Side-chain substitutions in a nanobody directed at a formate dehydrogenase subunit

The starting design was a 120-residue nanobody (VHH), modelled against the F4B subunit of formate dehydrogenase from Rhizobiaceae, or possibly one domain of that subunit. Everything said here about structures and binding came from computational prediction, not from measurement.

Target sequence: MTDDAPEAKRFLALVATAQEGDPALSSIQAAIMVAADLGIASDSRSFARILGVEHALAIRELNALAERGDVITIVKRDARTLRTFYKRLGIGS

Starting nanobody: QVQLQESGGGLVQAGGSLRLSCAASGSTFNPYYMGWYRQAPGKEREQVAGISGLGAIYYADSVKGRFTISRDNDTVYLQMNSLKPEDTAVYYCAARGLGLRRREPGPLYWGQGTQVTVSS

Residues are numbered sequentially along each chain, without an antibody numbering scheme. In CDR1, N30 hydrogen-bonded to the backbone of target K9, while Y32 lay against target A8 and L51 and bonded to the L51 backbone. In CDR2, L54 sat among target L12, V15, A31 and L51, and A56 met target V53.

CDR3 supplied the rest. Its R96 bonded to the target backbone at R49 and I50, where P105 also rested, and L98 lay against target A8 and F11. The stretch from G99 to R101 ran along target D3, D4 and E7, while L100 and R103 reached target I40, with R103 also bonding to the G39 backbone. Each variant was made from, and compared with, the best design up to that point, called the template.

1. The predicted outcome of G53→D for engagement of the target was a loss. G53, in CDR2, had only grazed target L12, and the aspartate variant could not be placed reliably. A carboxylate beside a nonpolar residue may have been costly, or the loop may have needed the backbone freedom of glycine.

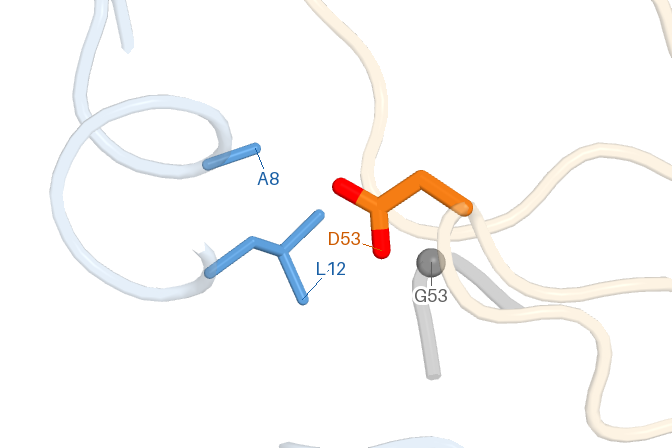
G53→D laid onto the template's pose near target A8 and L12, with the old side chain gray, the new one orange and target residues blue. In every panel, a dashed line is a polar contact in that particular model; only those that persist from model to model count as bonds in the text.

2. In silico, the L98→N variant's affinity declined relative to the template. The CDR3 leucine had rested against target A8 and F11, whereas the variant found no dependable binding position. A polar amide was probably a poor partner for a methyl group and an aromatic ring.

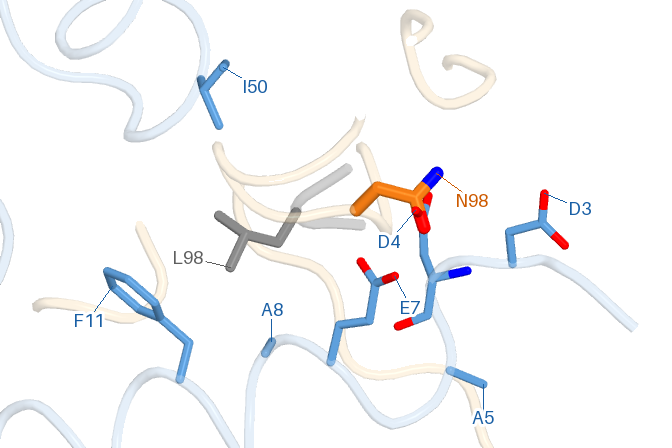
L98→N laid onto the template's pose, with target residues including A8, F11 and I50.

3. Computed against the template, Y58→N was positive for binding, and the variant became the new template. Both side chains at this CDR2 position only brushed target E54, although binder N30 gained packing against target A8. The local contacts did not explain the improvement.

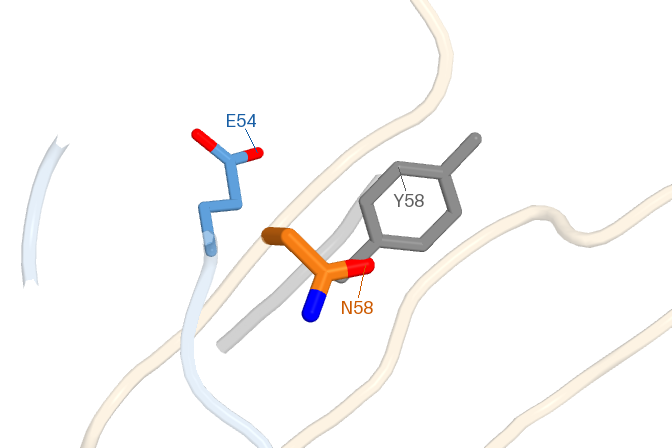
Y58→N beside target E54.

4. The modelled outcome of L100→Q was a large loss. In CDR3, L100 had lain against target E7, F11 and I40 and bonded to E7 through its backbone. With glutamine, the complex had no reliable arrangement, which suggested that this template depended on the leucine to cover nonpolar surface.

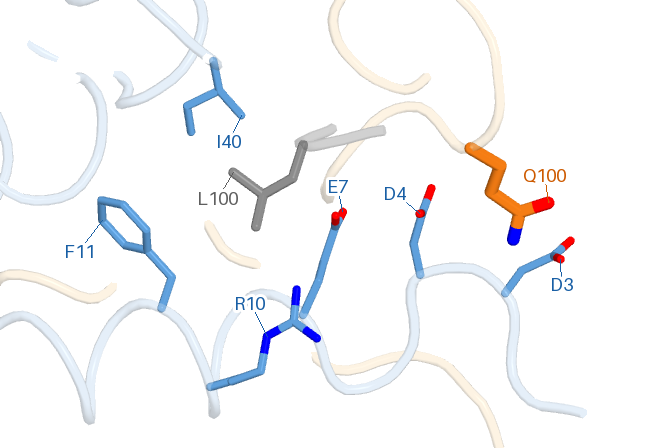
L100→Q laid onto the template's pose, with target residues including E7, F11 and I40.

5. In silico, the G99→L variant's affinity improved over the template, and the substitution was carried forward. The glycine's backbone hydrogen bond to target E7 gave way to a glancing leucine contact with target D4. Binder A56 also lost its packing on target V53, and both R96 and L98 lost contacts with target I50. These changes offered no evident reason for the gain, though leucine may have restricted the shapes open to CDR3.

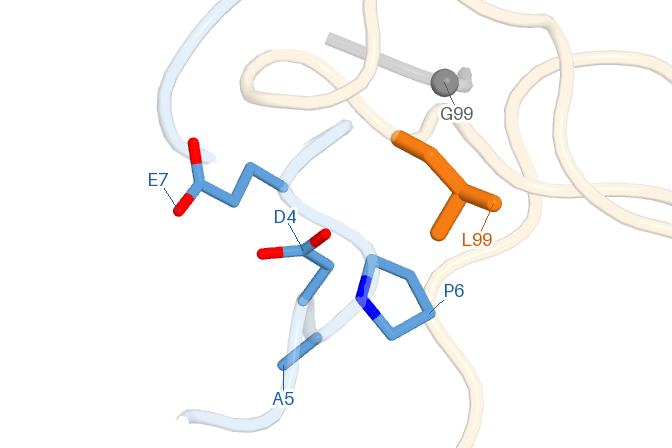
G99→L beside target D4, A5, P6 and E7.

6. Computed against the template, R101→N was roughly flat for binding, and arginine was retained. A salt bridge from this CDR3 position to target D4 was replaced by a faint contact with target E7. Meanwhile, binder N30 gained packing on target A5, P105 did so on target R49, and R96 recovered its bond to the I50 backbone. Either these offset the loss or the salt bridge had contributed little.

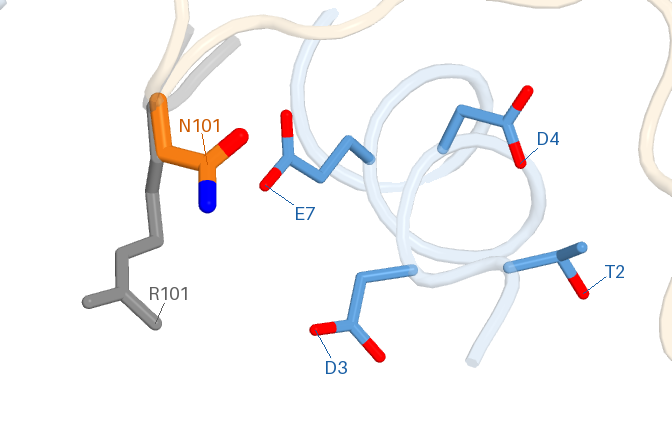
R101→N near target T2, D3, D4 and E7.

7. The predicted outcome of Y32→R was a steep loss. In this template the CDR1 tyrosine had packed against target L12 and L51 and hydrogen-bonded to the L51 backbone. The arginine variant could not be positioned with confidence. Arginine can donate hydrogen bonds, but its charge and flexibility probably suited the two leucines less well than a ring did.

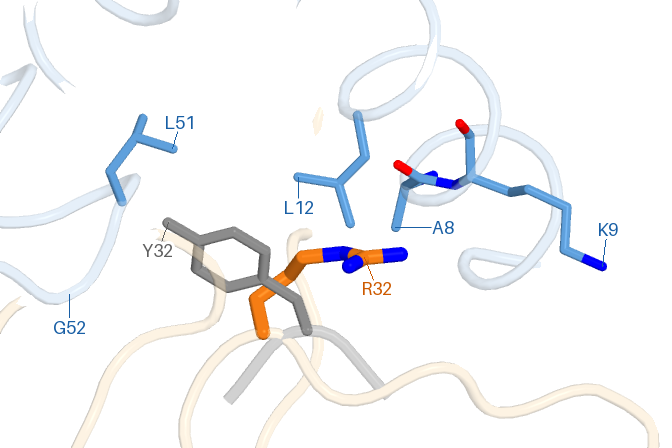
Y32→R near target A8, K9, L12, L51 and G52.

8. In silico, the Y32→V variant's affinity fell far below the template's. No convincing complex formed to replace the tyrosine's contacts with target L12 and L51. Valine was nonpolar, but it was probably too short to fill the site and had no group to offer the L51 backbone.

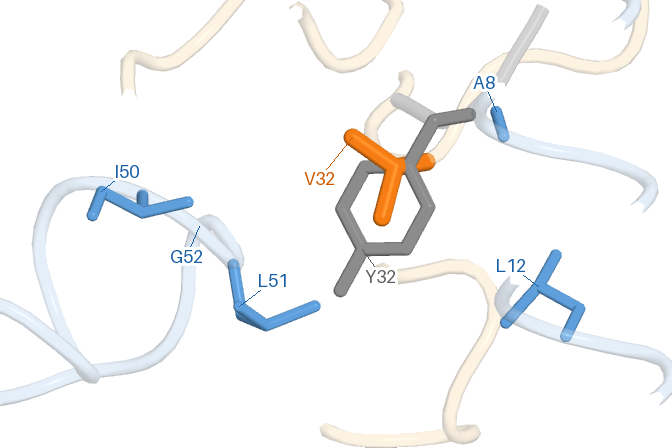
Y32→V near target A8, L12, I50, L51 and G52.

9. Computed against the template, L98→W was strongly negative for binding. The leucine had fitted against target A8, F11 and L51, and the tryptophan variant had no well-defined placement. Taken with the asparagine result, this suggested a site that required both nonpolar character and limited bulk.

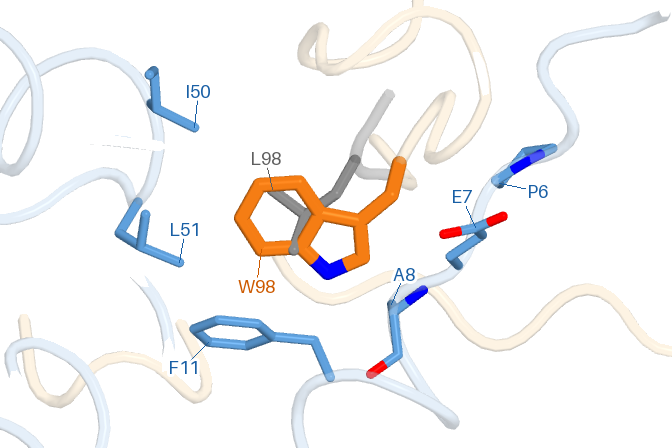
L98→W laid onto the template's pose, with target residues including A8, F11 and L51.

10. The modelled outcome of Y32→L was a loss. Leucine preserved the packing against target L12 and L51 but could not make the hydrogen bond to the L51 backbone. The decline was smaller than with arginine or valine, which suggested that nonpolar reach did part of the tyrosine's work, and its hydroxyl or ring shape the remainder.

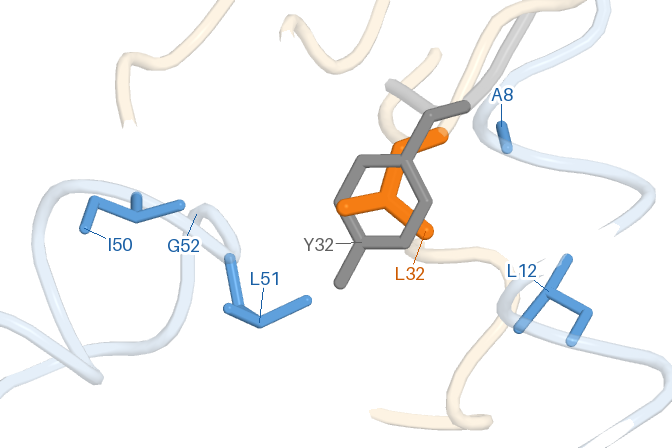
Y32→L near target A8, L12, I50, L51 and G52.

11. In silico, the affinity of the L100→Q variant, now made with L99 present, improved over the template, and the substitution was kept. Leucine's packing against target E7, F11 and I40 gave way to a marginal glutamine contact with target A5. Elsewhere, binder S52 gained packing on target G52, A56 regained target V53, and R96 bonded to the R49 backbone.

The template of variant 4 had differed from this one only at position 99, so the effect of glutamine depended on its neighbor. In the new template, L99 lay against target A5, P6, I40 and I50. It may have taken over the nonpolar role, freeing position 100 to face solvent.

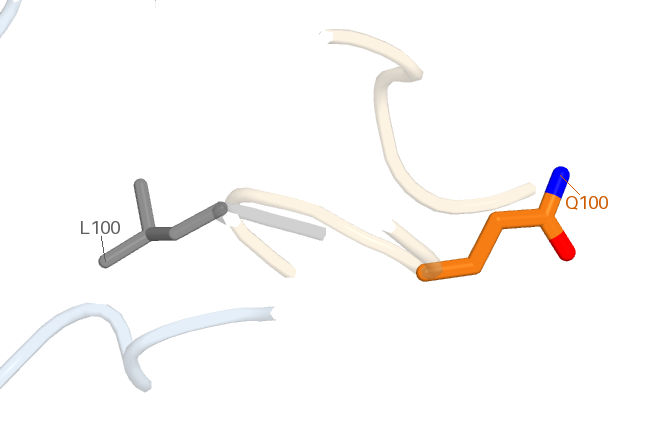
L100→Q with the previous binder laid onto the new pose and no target residue close enough to be drawn.

12. Computed against the template, Y32→N was strongly negative for binding. The tyrosine had now been lying against target A8 and L51, still bonded to the L51 backbone, and asparagine left the binding position uncertain. Its amide could form hydrogen bonds in principle, but probably lacked the necessary reach and nonpolar surface.

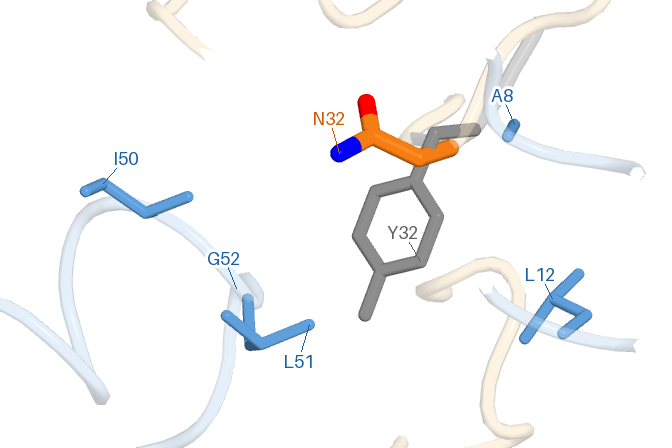
Y32→N laid onto the template's pose near target A8, L12, I50, L51 and G52.

13. The predicted outcome of L108→D was a large loss. This CDR3 leucine had made no persistent contact with the target, yet the aspartate variant could not be placed reliably. Interface contacts did not account for the result. The leucine may have supported the loop from within the nanobody, a role that a charged group would fill poorly.

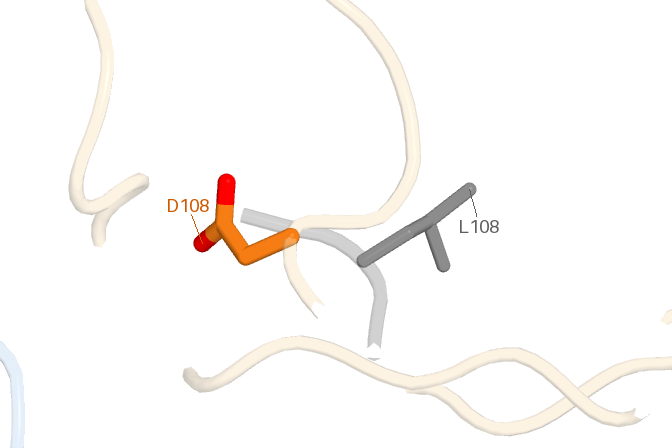
L108→D, with no target residue close enough to be drawn.

14. In silico, the R103→G variant's affinity declined relative to the template. The CDR3 arginine had bonded to the backbone of target G39 and packed against I40, whereas glycine only skimmed target I40, R49 and I50. Removing the side chain probably cost both a polar anchor and a packing surface, and may also have loosened the loop.

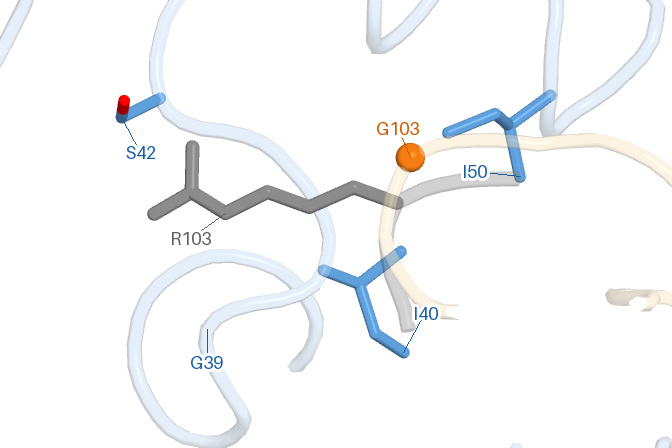
R103→G near target G39, I40, S42 and I50.

15. Computed against the template, R101→W was negative for binding. The arginine had by now been only lightly touching target A5, and tryptophan made no lasting contact. Binder E104 gained a salt bridge with target R49, but S52 lost its packing on target G52 and R102 its packing on target G39. Since asparagine had been tolerated in an earlier template, the indole's bulk seemed a likelier cause than the loss of charge.

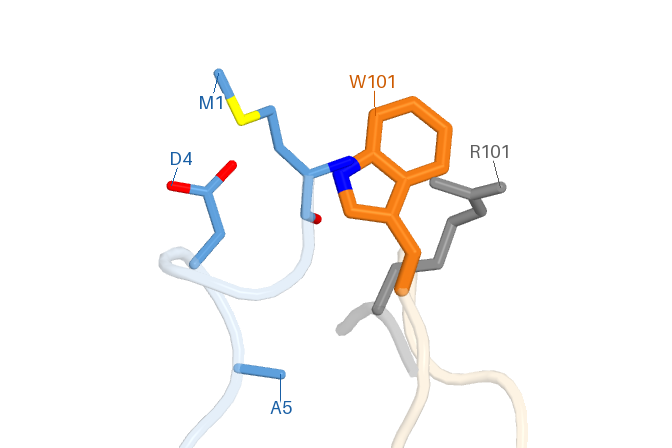
R101→W near target M1, D4 and A5.

16. The modelled outcome of N58→Y, which restored the starting residue, was a large loss. Asparagine had made only slight contact with target E54, and the tyrosine variant had no trustworthy placement. The result agreed with variant 3 in favoring asparagine, and again the contacts did not show why.

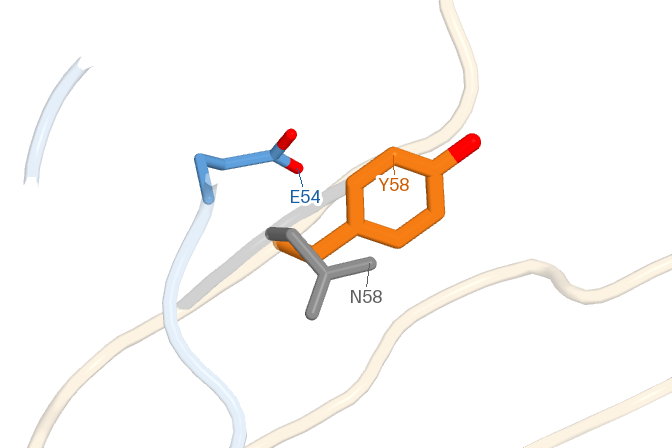
N58→Y laid onto the template's pose beside target E54.

17. In silico, the S52→H variant's affinity dropped far below the template's. The CDR2 serine had lain against target G52, and with histidine the complex became ill-defined. A glycine lets a partner come close to the target's main chain, and that close approach probably left no room for an imidazole ring.

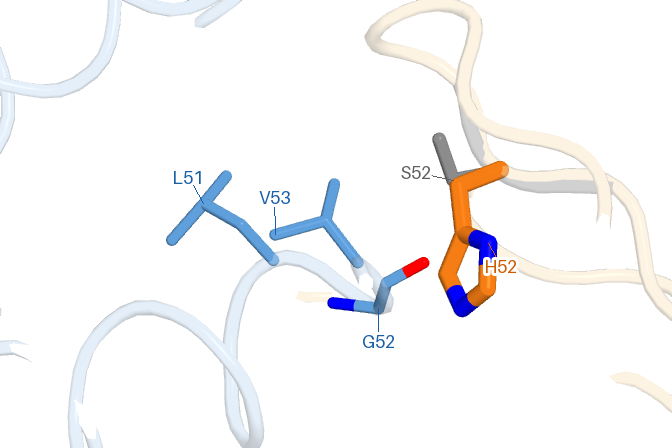
S52→H laid onto the template's pose near target L51, G52 and V53.

18. Computed against the template, Y32→T was strongly negative for binding. No credible arrangement replaced the tyrosine's packing on target A8 and L51 or its bond to the L51 backbone. Threonine kept a hydroxyl, but on a short, branched side chain that probably could neither reach that backbone nor cover the nonpolar surface.

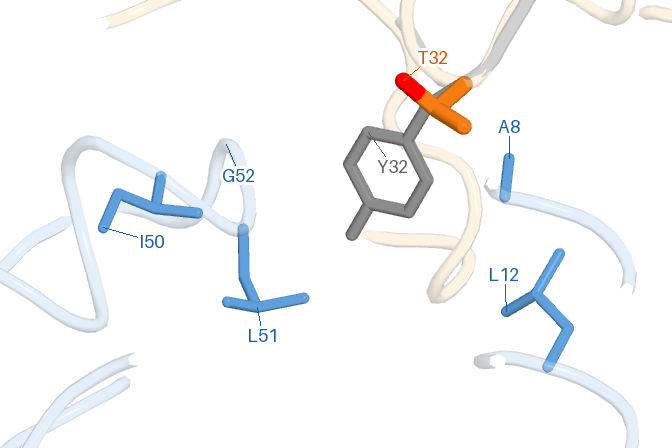
Y32→T laid onto the template's pose near target A8, L12, I50, L51 and G52.

19. The predicted outcome of L54→F was a large loss. The CDR2 leucine had nestled among target L12, V15, A31 and L51, and the phenylalanine variant could not be seated with confidence. Both side chains were nonpolar, so the larger, rigid ring was probably a mismatch for this helical pocket.

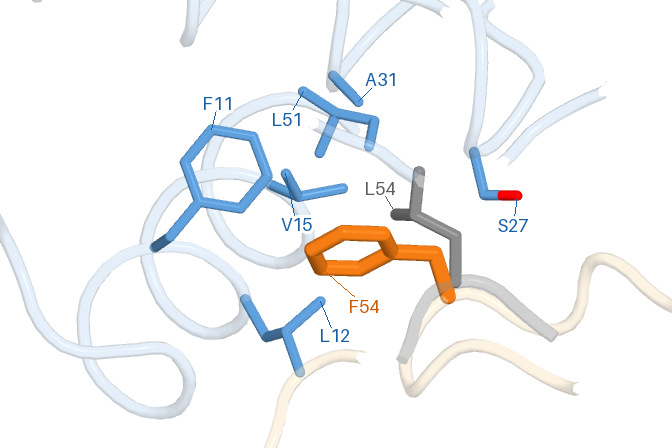
L54→F laid onto the template's pose among target F11, L12, V15, S27, A31 and L51.

The best design was variant 11, carrying Y58→N + G99→L + L100→Q. It was predicted to bind far better than the starting design, although its modelled interface was only moderately certain.

Final nanobody: QVQLQESGGGLVQAGGSLRLSCAASGSTFNPYYMGWYRQAPGKEREQVAGISGLGAINYADSVKGRFTISRDNDTVYLQMNSLKPEDTAVYYCAARGLLQRRREPGPLYWGQGTQVTVSS

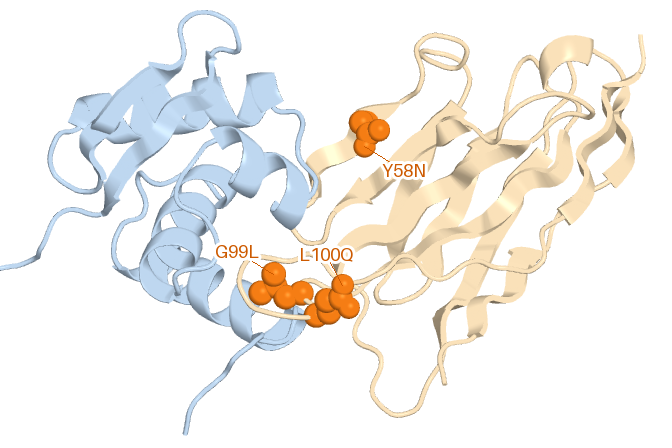
The whole final complex, with the target pale blue, the binder pale orange and the side chains that differ from the start shown as orange spheres.

The predictions favored a binder that covered the target's nonpolar helical surface with closely fitted side chains. Leucine suited binder position 54, among target L12, V15, A31 and L51, and position 98, against target A8 and F11. Tyrosine was preferred at 32, where it combined packing with a hydrogen bond to the L51 backbone. Around this core, binder N30, R96 and R103 bonded to the target's main chain, although only R103 was tested, and arginine was preferred there over glycine.

The models also favored leucine at binder position 99, with glutamine at 100 only once that leucine was present. They preferred small residues at 52 and 53, asparagine over tyrosine at 58, and leucine over aspartate at 108, despite its lack of steady target contact. Position 101 tolerated asparagine in place of arginine. The changes to avoid, on these predictions, were bulky rings at 52, 54, 98 and 101, a polar amide at 98, an acidic residue at 53 or 108, and short or charged replacements for Y32.